Reading the interface of a nanobody designed against an SseB domain

The target is an SseB protein N-terminal domain-containing protein from an unclassified Nocardioides.

Target sequence: MNDQQSTRQSPAPPVVYLPVQTDADGQVTDVKMLKLGDGRVALLAYTALDRLIDAWGDHQSWLLFETRKVDDIRQVKHFDVKLLDVDVPAELRPGPPQDVKA

Starting nanobody, numbered sequentially along the chain: QVQLVETGGGLVQAGGSLRLSCAASGNISSIFAMGWFRQAPGKQRELVAAIFRSGSANYADSVKGRFTISRDNTKGSVYLQMNSLKPEDTAVYYCAAPSVKGGRYDGTYWGRGTQVTVSS

The predicted pose of the binder on its target:
Amino acid sequence: MNDQQSTRQSPAPPVVYLPVQTDADGQVTDVKMLKLGDGRVALLAYTALDRLIDAWGDHQSWLLFETRKVDDIRQVKHFDVKLLDVDVPAELRPGPPQDVKA
Amino acid sequence: QVQLVETGGGLVQAGGSLRLSCAASGNISSIFAMGWFRQAPGKQRELVAAIFRSGSANYADSVKGRFTISRDNTKGSVYLQMNSLKPEDTAVYYCAAPSVKGGRYDGTYWGRGTQVTVSS
Repeated sequence: MNDQQSTRQSPAPPVVYLPVQTDADGQVTDVKMLKLGDGRVALLAYTALDRLIDAWGDHQSWLLFETRKVDDIRQVKHFDVKLLDVDVPAELRPGPPQDVKA
Repeated sequence: QVQLVETGGGLVQAGGSLRLSCAASGNISSIFAMGWFRQAPGKQRELVAAIFRSGSANYADSVKGRFTISRDNTKGSVYLQMNSLKPEDTAVYYCAAPSVKGGRYDGTYWGRGTQVTVSS
């Protein structure tokens, strides 16, 4: 067996993906957060797009942030912790877009 | 590329009310939230309230129950209704809007601020 794993954590990449809500025109309308079981609110960030898709499915909209600027979200929304590459409950994952016109 | 202009500040007696407005112009589709900050002399700037394009709003604990933020979805304008004002609410109030360009957070635009003075 080849054991080449490092015992040190890798540094965060310079850019991360954040799950967002968009409107029918594709414009960002909100930033998604996860309320944890202990009542804390978590901002979720993903180090690669495939990791976001694994967690949220391929219908989830996203926005790029420079990692050093992610805390700017505190200007408009409270969160207690930042979590990286975590899975979410299936009921939070969006399905295919739906046409809301009559 | 977005300009923010605050209006509605002024002098009011304690217990009174004011309504602040923030008008956005330019590429307003690029902003996804708008918030109010305030800074009193000798203090750090603090978040007061913010509202997302989704309608989701949040407030500082010090203003909950007294202030209400609302958004005109068609005009890119945001309002702060301030009731039961206290001398501690005296500050310059700034409007702020984080924006998106090319699928990326592009930083935050700030207004020049409007003075609110609450006399006892």

All the structures and outcomes here were computed, and none was measured in an experiment.

The first step combined R104I and T108P, both in the binder's CDR3. For binding to the target, the pair was predicted to be severely detrimental. In the starting design, the binder's Arg104 lay against the target's Leu64, while its Thr108 touched and hydrogen-bonded to the target's Gln75. The variant could not be placed reliably on the target, so there were no new contacts to inspect. Proline removes threonine's hydroxyl and constrains the backbone, which made it a suspect, but this step could not separate the mutations. The starting design remained the baseline, meaning the best design so far.

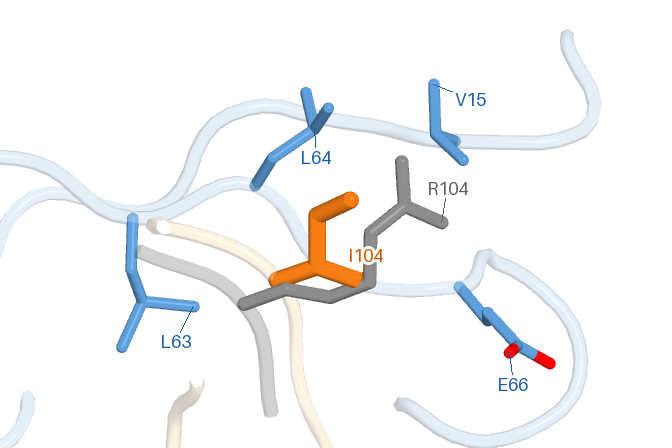
R104I near the target's Leu63, Leu64 and Glu66, with the old side chain in gray, the new one in orange and target residues in blue. Throughout, dashed lines are the polar contacts of just the one model drawn; some don't hold up in repeat predictions, and the text doesn't count them.

The next step paired K101R with R104I. After these mutations, the binder was predicted to hold the target more loosely than the baseline did. Its position 101 made no lasting contact as either lysine or arginine, and Ile104 rested on the target's Leu64 just as Arg104 had. Nearby, the binder's Val100 lost touch with the target's Val28. That hinted at a small shift in CDR3, though neither mutated position offered a clear explanation. The pair was dropped.

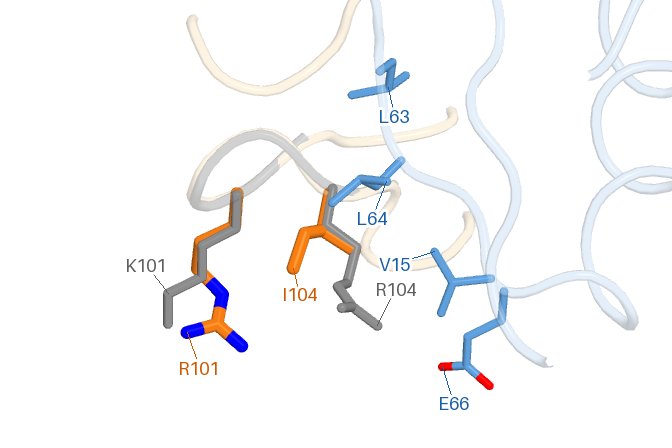
R104I and K101R, with the target's Val15, Leu63, Leu64 and Glu66.

Then came Y105Q alone, which sharply lowered predicted affinity. The binder's Tyr105 had been doing several jobs. Its backbone hydrogen-bonded to the backbone of Leu64 on a target strand, and the residue packed against the target's Phe65, Lys69 and Asp72, with a hydrogen bond to Asp72 as well. With glutamine, no dependable binding arrangement emerged. Glutamine can form hydrogen bonds, but it probably could not replace the broad ring or match the reach of tyrosine's hydroxyl. Tyr105 stayed.

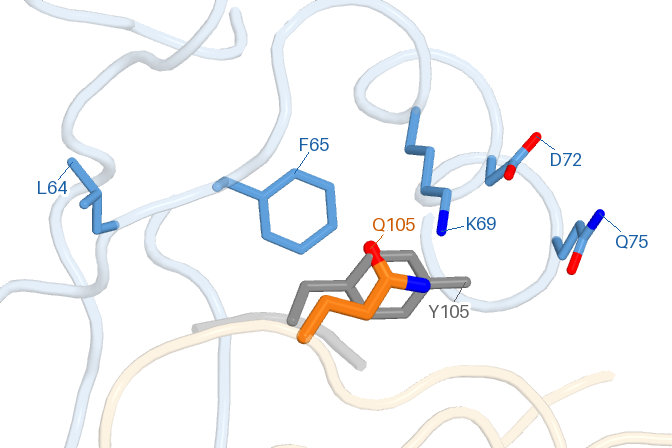
Y105Q beside the target's Leu64, Phe65, Lys69 and Asp72.

The K101R and T108P variant was next, and versus the baseline it was predicted to be a much weaker binder. Arg101 again found no stable partner. The binder's Pro108 only grazed the target's Asp72 and Gln75, and the hydrogen bond from Thr108 to Gln75 was gone. Both variants containing T108P had now fared very badly, suggesting that proline suited neither this polar patch nor the shape of the loop, although it was never tested alone. Neither mutation was kept.

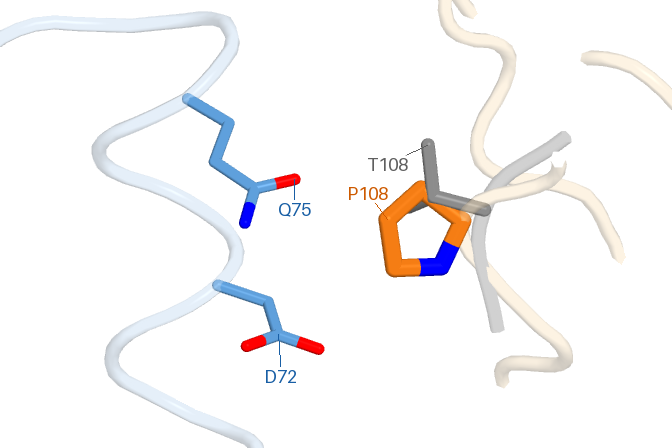
T108P facing the target's Asp72 and Gln75.

Introducing Y105G was predicted to lower binding drastically, and the modelled complex lost any well-defined arrangement. In principle, glycine could still make the backbone hydrogen bond to the target's Leu64. It has no side chain, however, to cover Phe65 and Lys69 or reach Asp72, and it makes a loop more flexible. Together with the glutamine result, this suggested that the tyrosine side chain itself was needed. The baseline was unchanged.

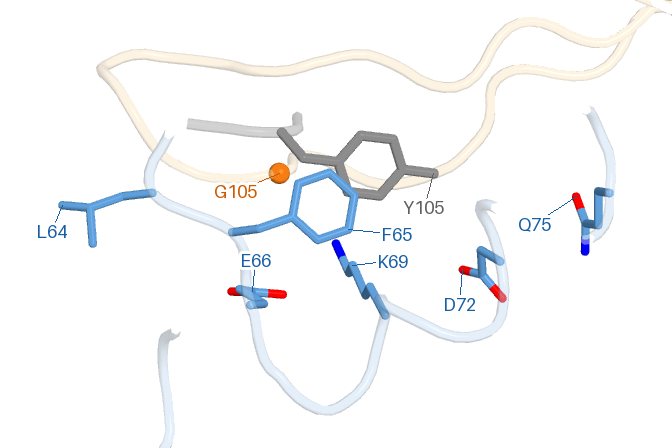
Y105G with the target's Leu64, Phe65, Lys69 and Asp72.

The double substitution G103M and Y105K greatly reduced predicted affinity. The binder's Gly103 and Tyr105 had both made backbone hydrogen bonds to the target's Leu64, fastening CDR3 along the strand. No trustworthy placement was found for the variant. Lysine might look like a good partner for the target's Asp72, but it lacks a ring and would also sit near the target's positively charged Lys69. Since losing Tyr105 had been so costly alone, the effect of Met103 could not be judged. Both were discarded.

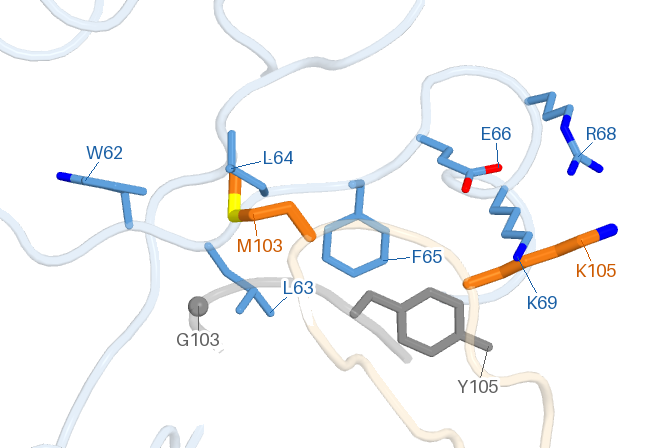
Y105K and G103M laid onto the earlier design's pose, near the target's Leu63, Leu64, Phe65 and Lys69.

The following step brought together P98Y and R104I. For binding to the target, this combination was predicted to be highly beneficial. At the start of the binder's CDR3, Pro98 had packed only against Val76 on a target helix. Tyr98 kept that contact and added a hydrogen bond to the neighboring Gln75, a plausible fit for a ring tipped with a hydroxyl. Ile104 simply maintained the contact with the target's Leu64.

Elsewhere, the binder's Phe32 gained packing against the target's Ile73, and its Thr108 gained a hydrogen bond to Asp72, so the helical surface appeared more fully engaged. The contacts pointed toward Tyr98, but this step alone could not assign the credit. Both mutations were carried into the new baseline.

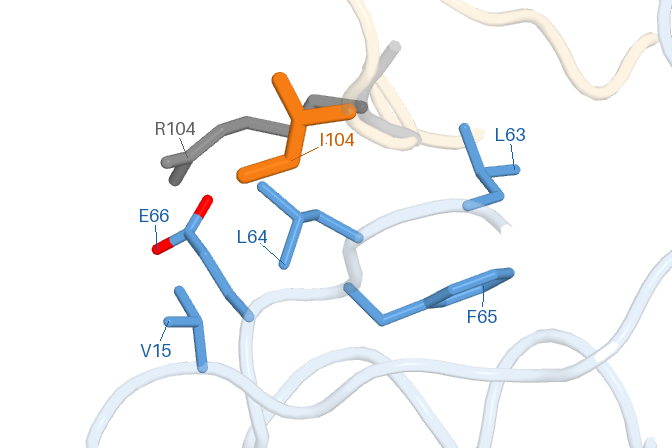
R104I alongside the target's Leu63, Leu64, Phe65 and Glu66.

After F52R and S56F, both in CDR2, the binder was expected to grip the target less tightly than the baseline did. Its Phe52 had packed against the target's Thr29, Asp30, Val76 and Lys77. Arg52 kept all but Thr29, formed a salt bridge with Asp30 and hydrogen-bonded to the backbone of Val76, but it also put a positive charge close to Lys77. Position 56 only brushed Asp30, whether serine or phenylalanine. The binder's Asn58 moved its hydrogen bond from the target's Val76 backbone to that of Gln75, and its Val100 lost contact with Val28. Repulsion and the missing ring may have outweighed the salt bridge, though S56F could have contributed. The pair was set aside.

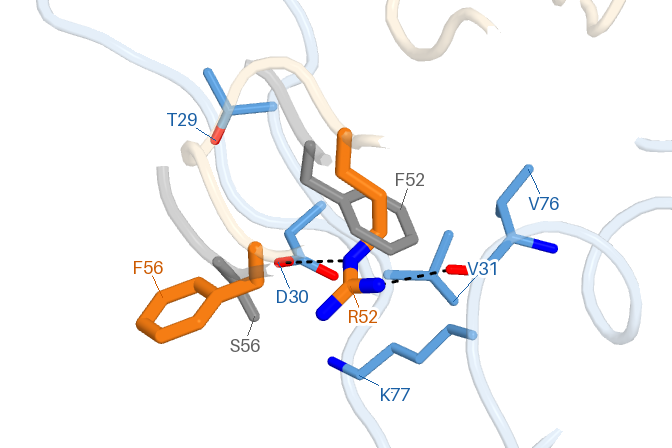
F52R and S56F near the target's Thr29, Asp30, Val76 and Lys77.

A50T, also in CDR2, left predicted affinity essentially unchanged. The binder's Ala50 had touched the target's Val76. Thr50 preserved this, extended the packing to Gln75 and hydrogen-bonded to the Gln75 backbone. The binder's Asn58 again switched its hydrogen bond from Val76 to Gln75. There was evidently room for a slightly larger, polar residue, but the extra contacts brought no clear gain, perhaps because burying a hydroxyl costs it its bonds to water. Ala50 was retained.

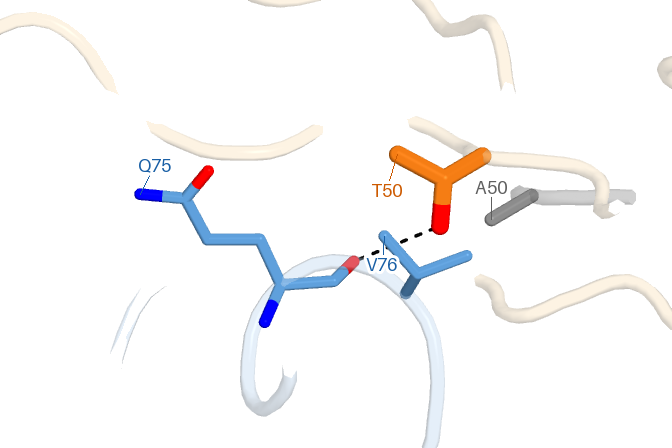
A50T against the target's Gln75 and Val76.

Next was R53T, and versus the baseline this variant was probably an equally good binder. In the starting design, the binder's Arg53 had formed a salt bridge with the target's Asp23, but that was already absent from the baseline. What remained was packing and a backbone-to-backbone hydrogen bond with the target's Thr29, and threonine kept both. The binder's Ser56 also picked up a hydrogen bond to the target's Asp30. The backbone seemed to matter more here than the charge. The mutation was not adopted.

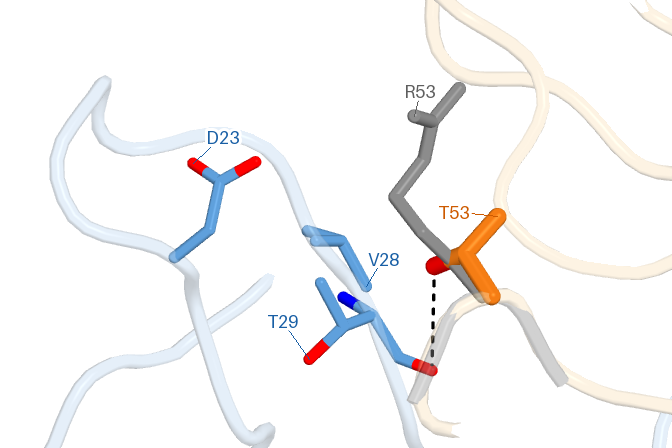
R53T with the target's Asp23, Val28 and Thr29.

Introducing S30G in CDR1 was predicted to raise binding. The binder's position 30 made only glancing contact with the target's Gln27, before and after, so local contacts did not explain the gain. The differences lay farther away, where the binder's framework residue Leu47 now packed on the target's Val76 and its Tyr98 on Asp72. Glycine allows backbone shapes that serine disfavors, which may have let the binder settle more closely against the helix. S30G joined the baseline.

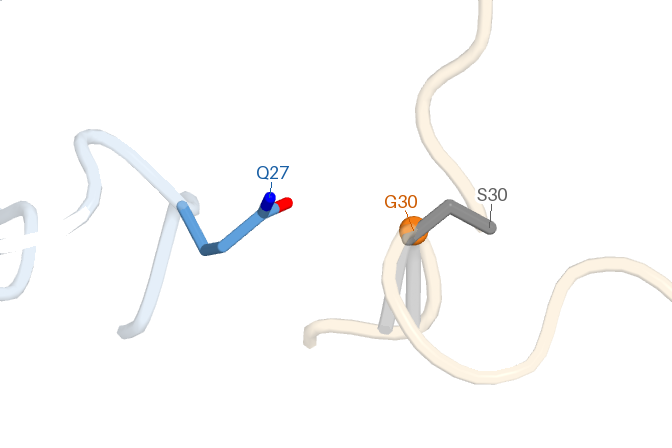
S30G near the target's Gln27.

The paired substitutions F52Y and Y105H reduced predicted affinity steeply, leaving no reliable picture of the complex. The binder's Phe52 had been lying against the target's Asp30, Val76 and Lys77, and tyrosine would add a hydroxyl to that site. At position 105, histidine kept a ring, but a smaller and more polar one that may not span the target's Phe65 and Asp72. Given the earlier failures at 105, that mutation could have been enough, so F52Y remained an open question. Neither was carried forward.

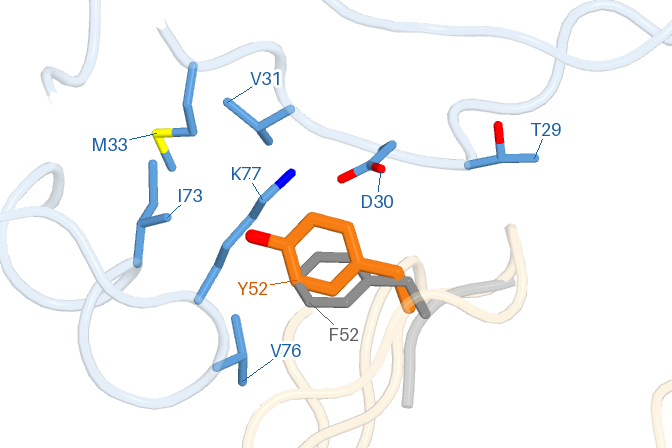
F52Y among the target's Asp30, Val31, Val76 and Lys77.

F52H was then tried with G103A. For binding to the target, the two together were predicted to be strongly detrimental. The binder's His52 hydrogen-bonded to the target's Asp30 and still touched Lys77, but it lost Phe52's packing on Val76. Ala103 kept the backbone bond to the target's Leu64 and added contact with Trp62. The binder's Phe32 gained contact with the target's Thr29, while its Leu47 came away from Val76 and its Val100 from Val28. Polar bonding to Asp30 again failed to pay off, possibly because hydrophobic packing mattered more, although the added methyl at 103 might also have displaced CDR3. The baseline stood.

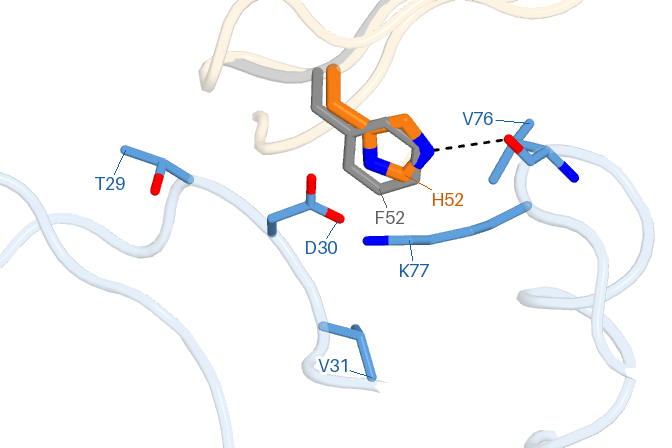
F52H beside the target's Asp30, Val76 and Lys77.

After I104R, which restored the original residue, the binder was predicted to hold on about as tightly as the baseline did. Both side chains packed against the target's Leu64, arginine presumably using its hydrocarbon stem. This reversal suggested that P98Y had supplied most of the large gain it shared with R104I. It also made R104I a less likely cause of the early losses. Ile104 stayed in the baseline.

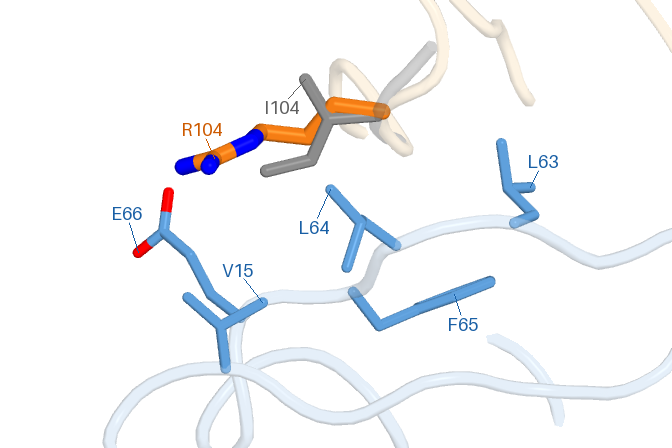
I104R next to the target's Leu63, Leu64 and Phe65.

Combining F32G with F52V lowered predicted affinity dramatically, and the variant found no convincing position on the target. The binder's Phe32, in CDR1, had covered the target's Val28 and Ile73, while its Phe52 had bridged from Asp30 to Val76 and Lys77. Glycine removed one side chain entirely, and valine, though hydrophobic, was probably too short to replace the other. Their separate costs were unknown, and both phenylalanines were retained.

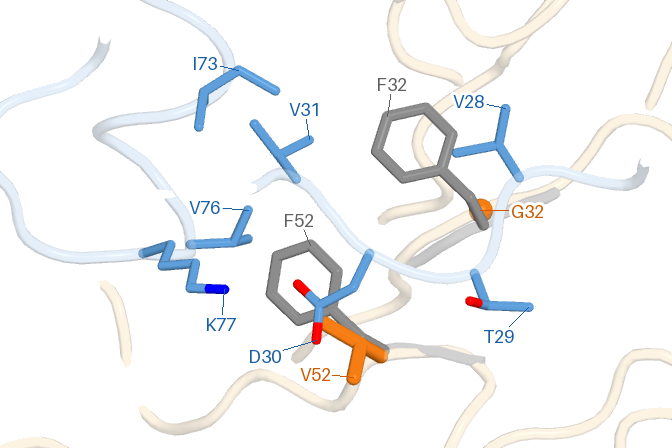
F52V and F32G laid onto the earlier design's pose, with the target's Val28, Asp30, Ile73, Val76 and Lys77.

Another step paired G103L with Y105R. Versus the baseline, this variant was expected to be a far weaker binder, and its placement was again uncertain. Both binder positions had anchored CDR3 to the target's Leu64 backbone. Arginine could in principle pair with the target's Asp72, but like lysine it would bring a positive charge near Lys69 and give up the aromatic ring. Leucine may have crowded the strand, though the loss of Tyr105 was explanation enough. Neither was kept.

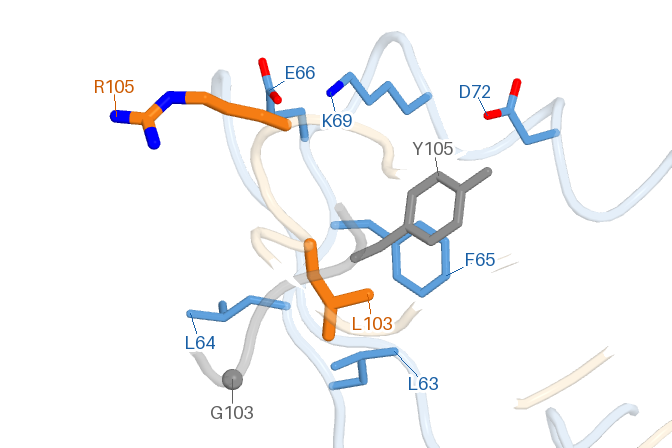
Y105R and G103L laid onto the earlier design's pose, near the target's Leu64, Phe65, Lys69 and Asp72.

The best design overall carried S30G, P98Y and R104I. It was predicted to bind far better than the starting nanobody, with a confidently modelled interface.

Final sequence: QVQLVETGGGLVQAGGSLRLSCAASGNISGIFAMGWFRQAPGKQRELVAAIFRSGSANYADSVKGRFTISRDNTKGSVYLQMNSLKPEDTAVYYCAAYSVKGGIYDGTYWGRGTQVTVSS

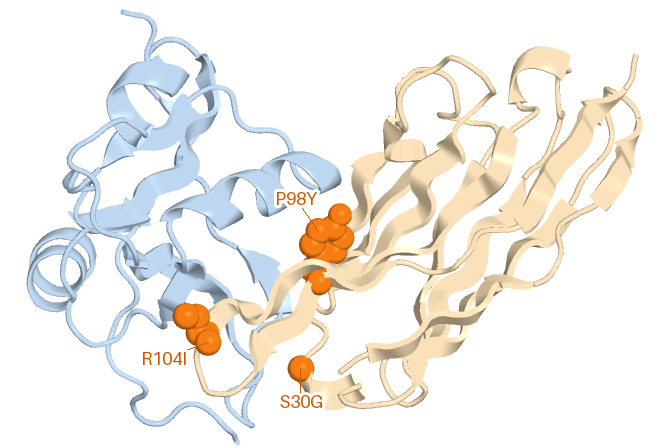
The whole final complex, with the target in pale blue, the binder in pale orange and side chains that differ from the start as orange spheres.

For this target, the predictions favored aromatic side chains against the helical surface, with backbone hydrogen bonds along the neighboring strands. The binder's Tyr105 had the clearest claim, covering the target's Phe65 and Lys69 and bonding to Asp72. Tyr98 complemented it by packing on Asp72, Gln75 and Val76 and bonding to Gln75. Phenylalanines at binder positions 32 and 52 covered the target's Val28, Ile73 and Val76, with the binder's Phe37, Leu47 and Ala50 also gathered around Val76. The backbones of binder residues 103 and 105 paired with the target's Leu64, and those of 53 and 54 with Thr29.

The predictions also favored glycine at binder position 30, and tolerated alanine or threonine at 50, arginine or threonine at 53, and arginine or isoleucine at 104. They argued most firmly against replacing Tyr105. With the caveat that these mutations were only tested in pairs, they also discouraged proline at 108, anything larger than glycine at 103, stripping the ring from 32, and trading Phe52 for a smaller or charged residue, even one able to bond to the target's Asp30.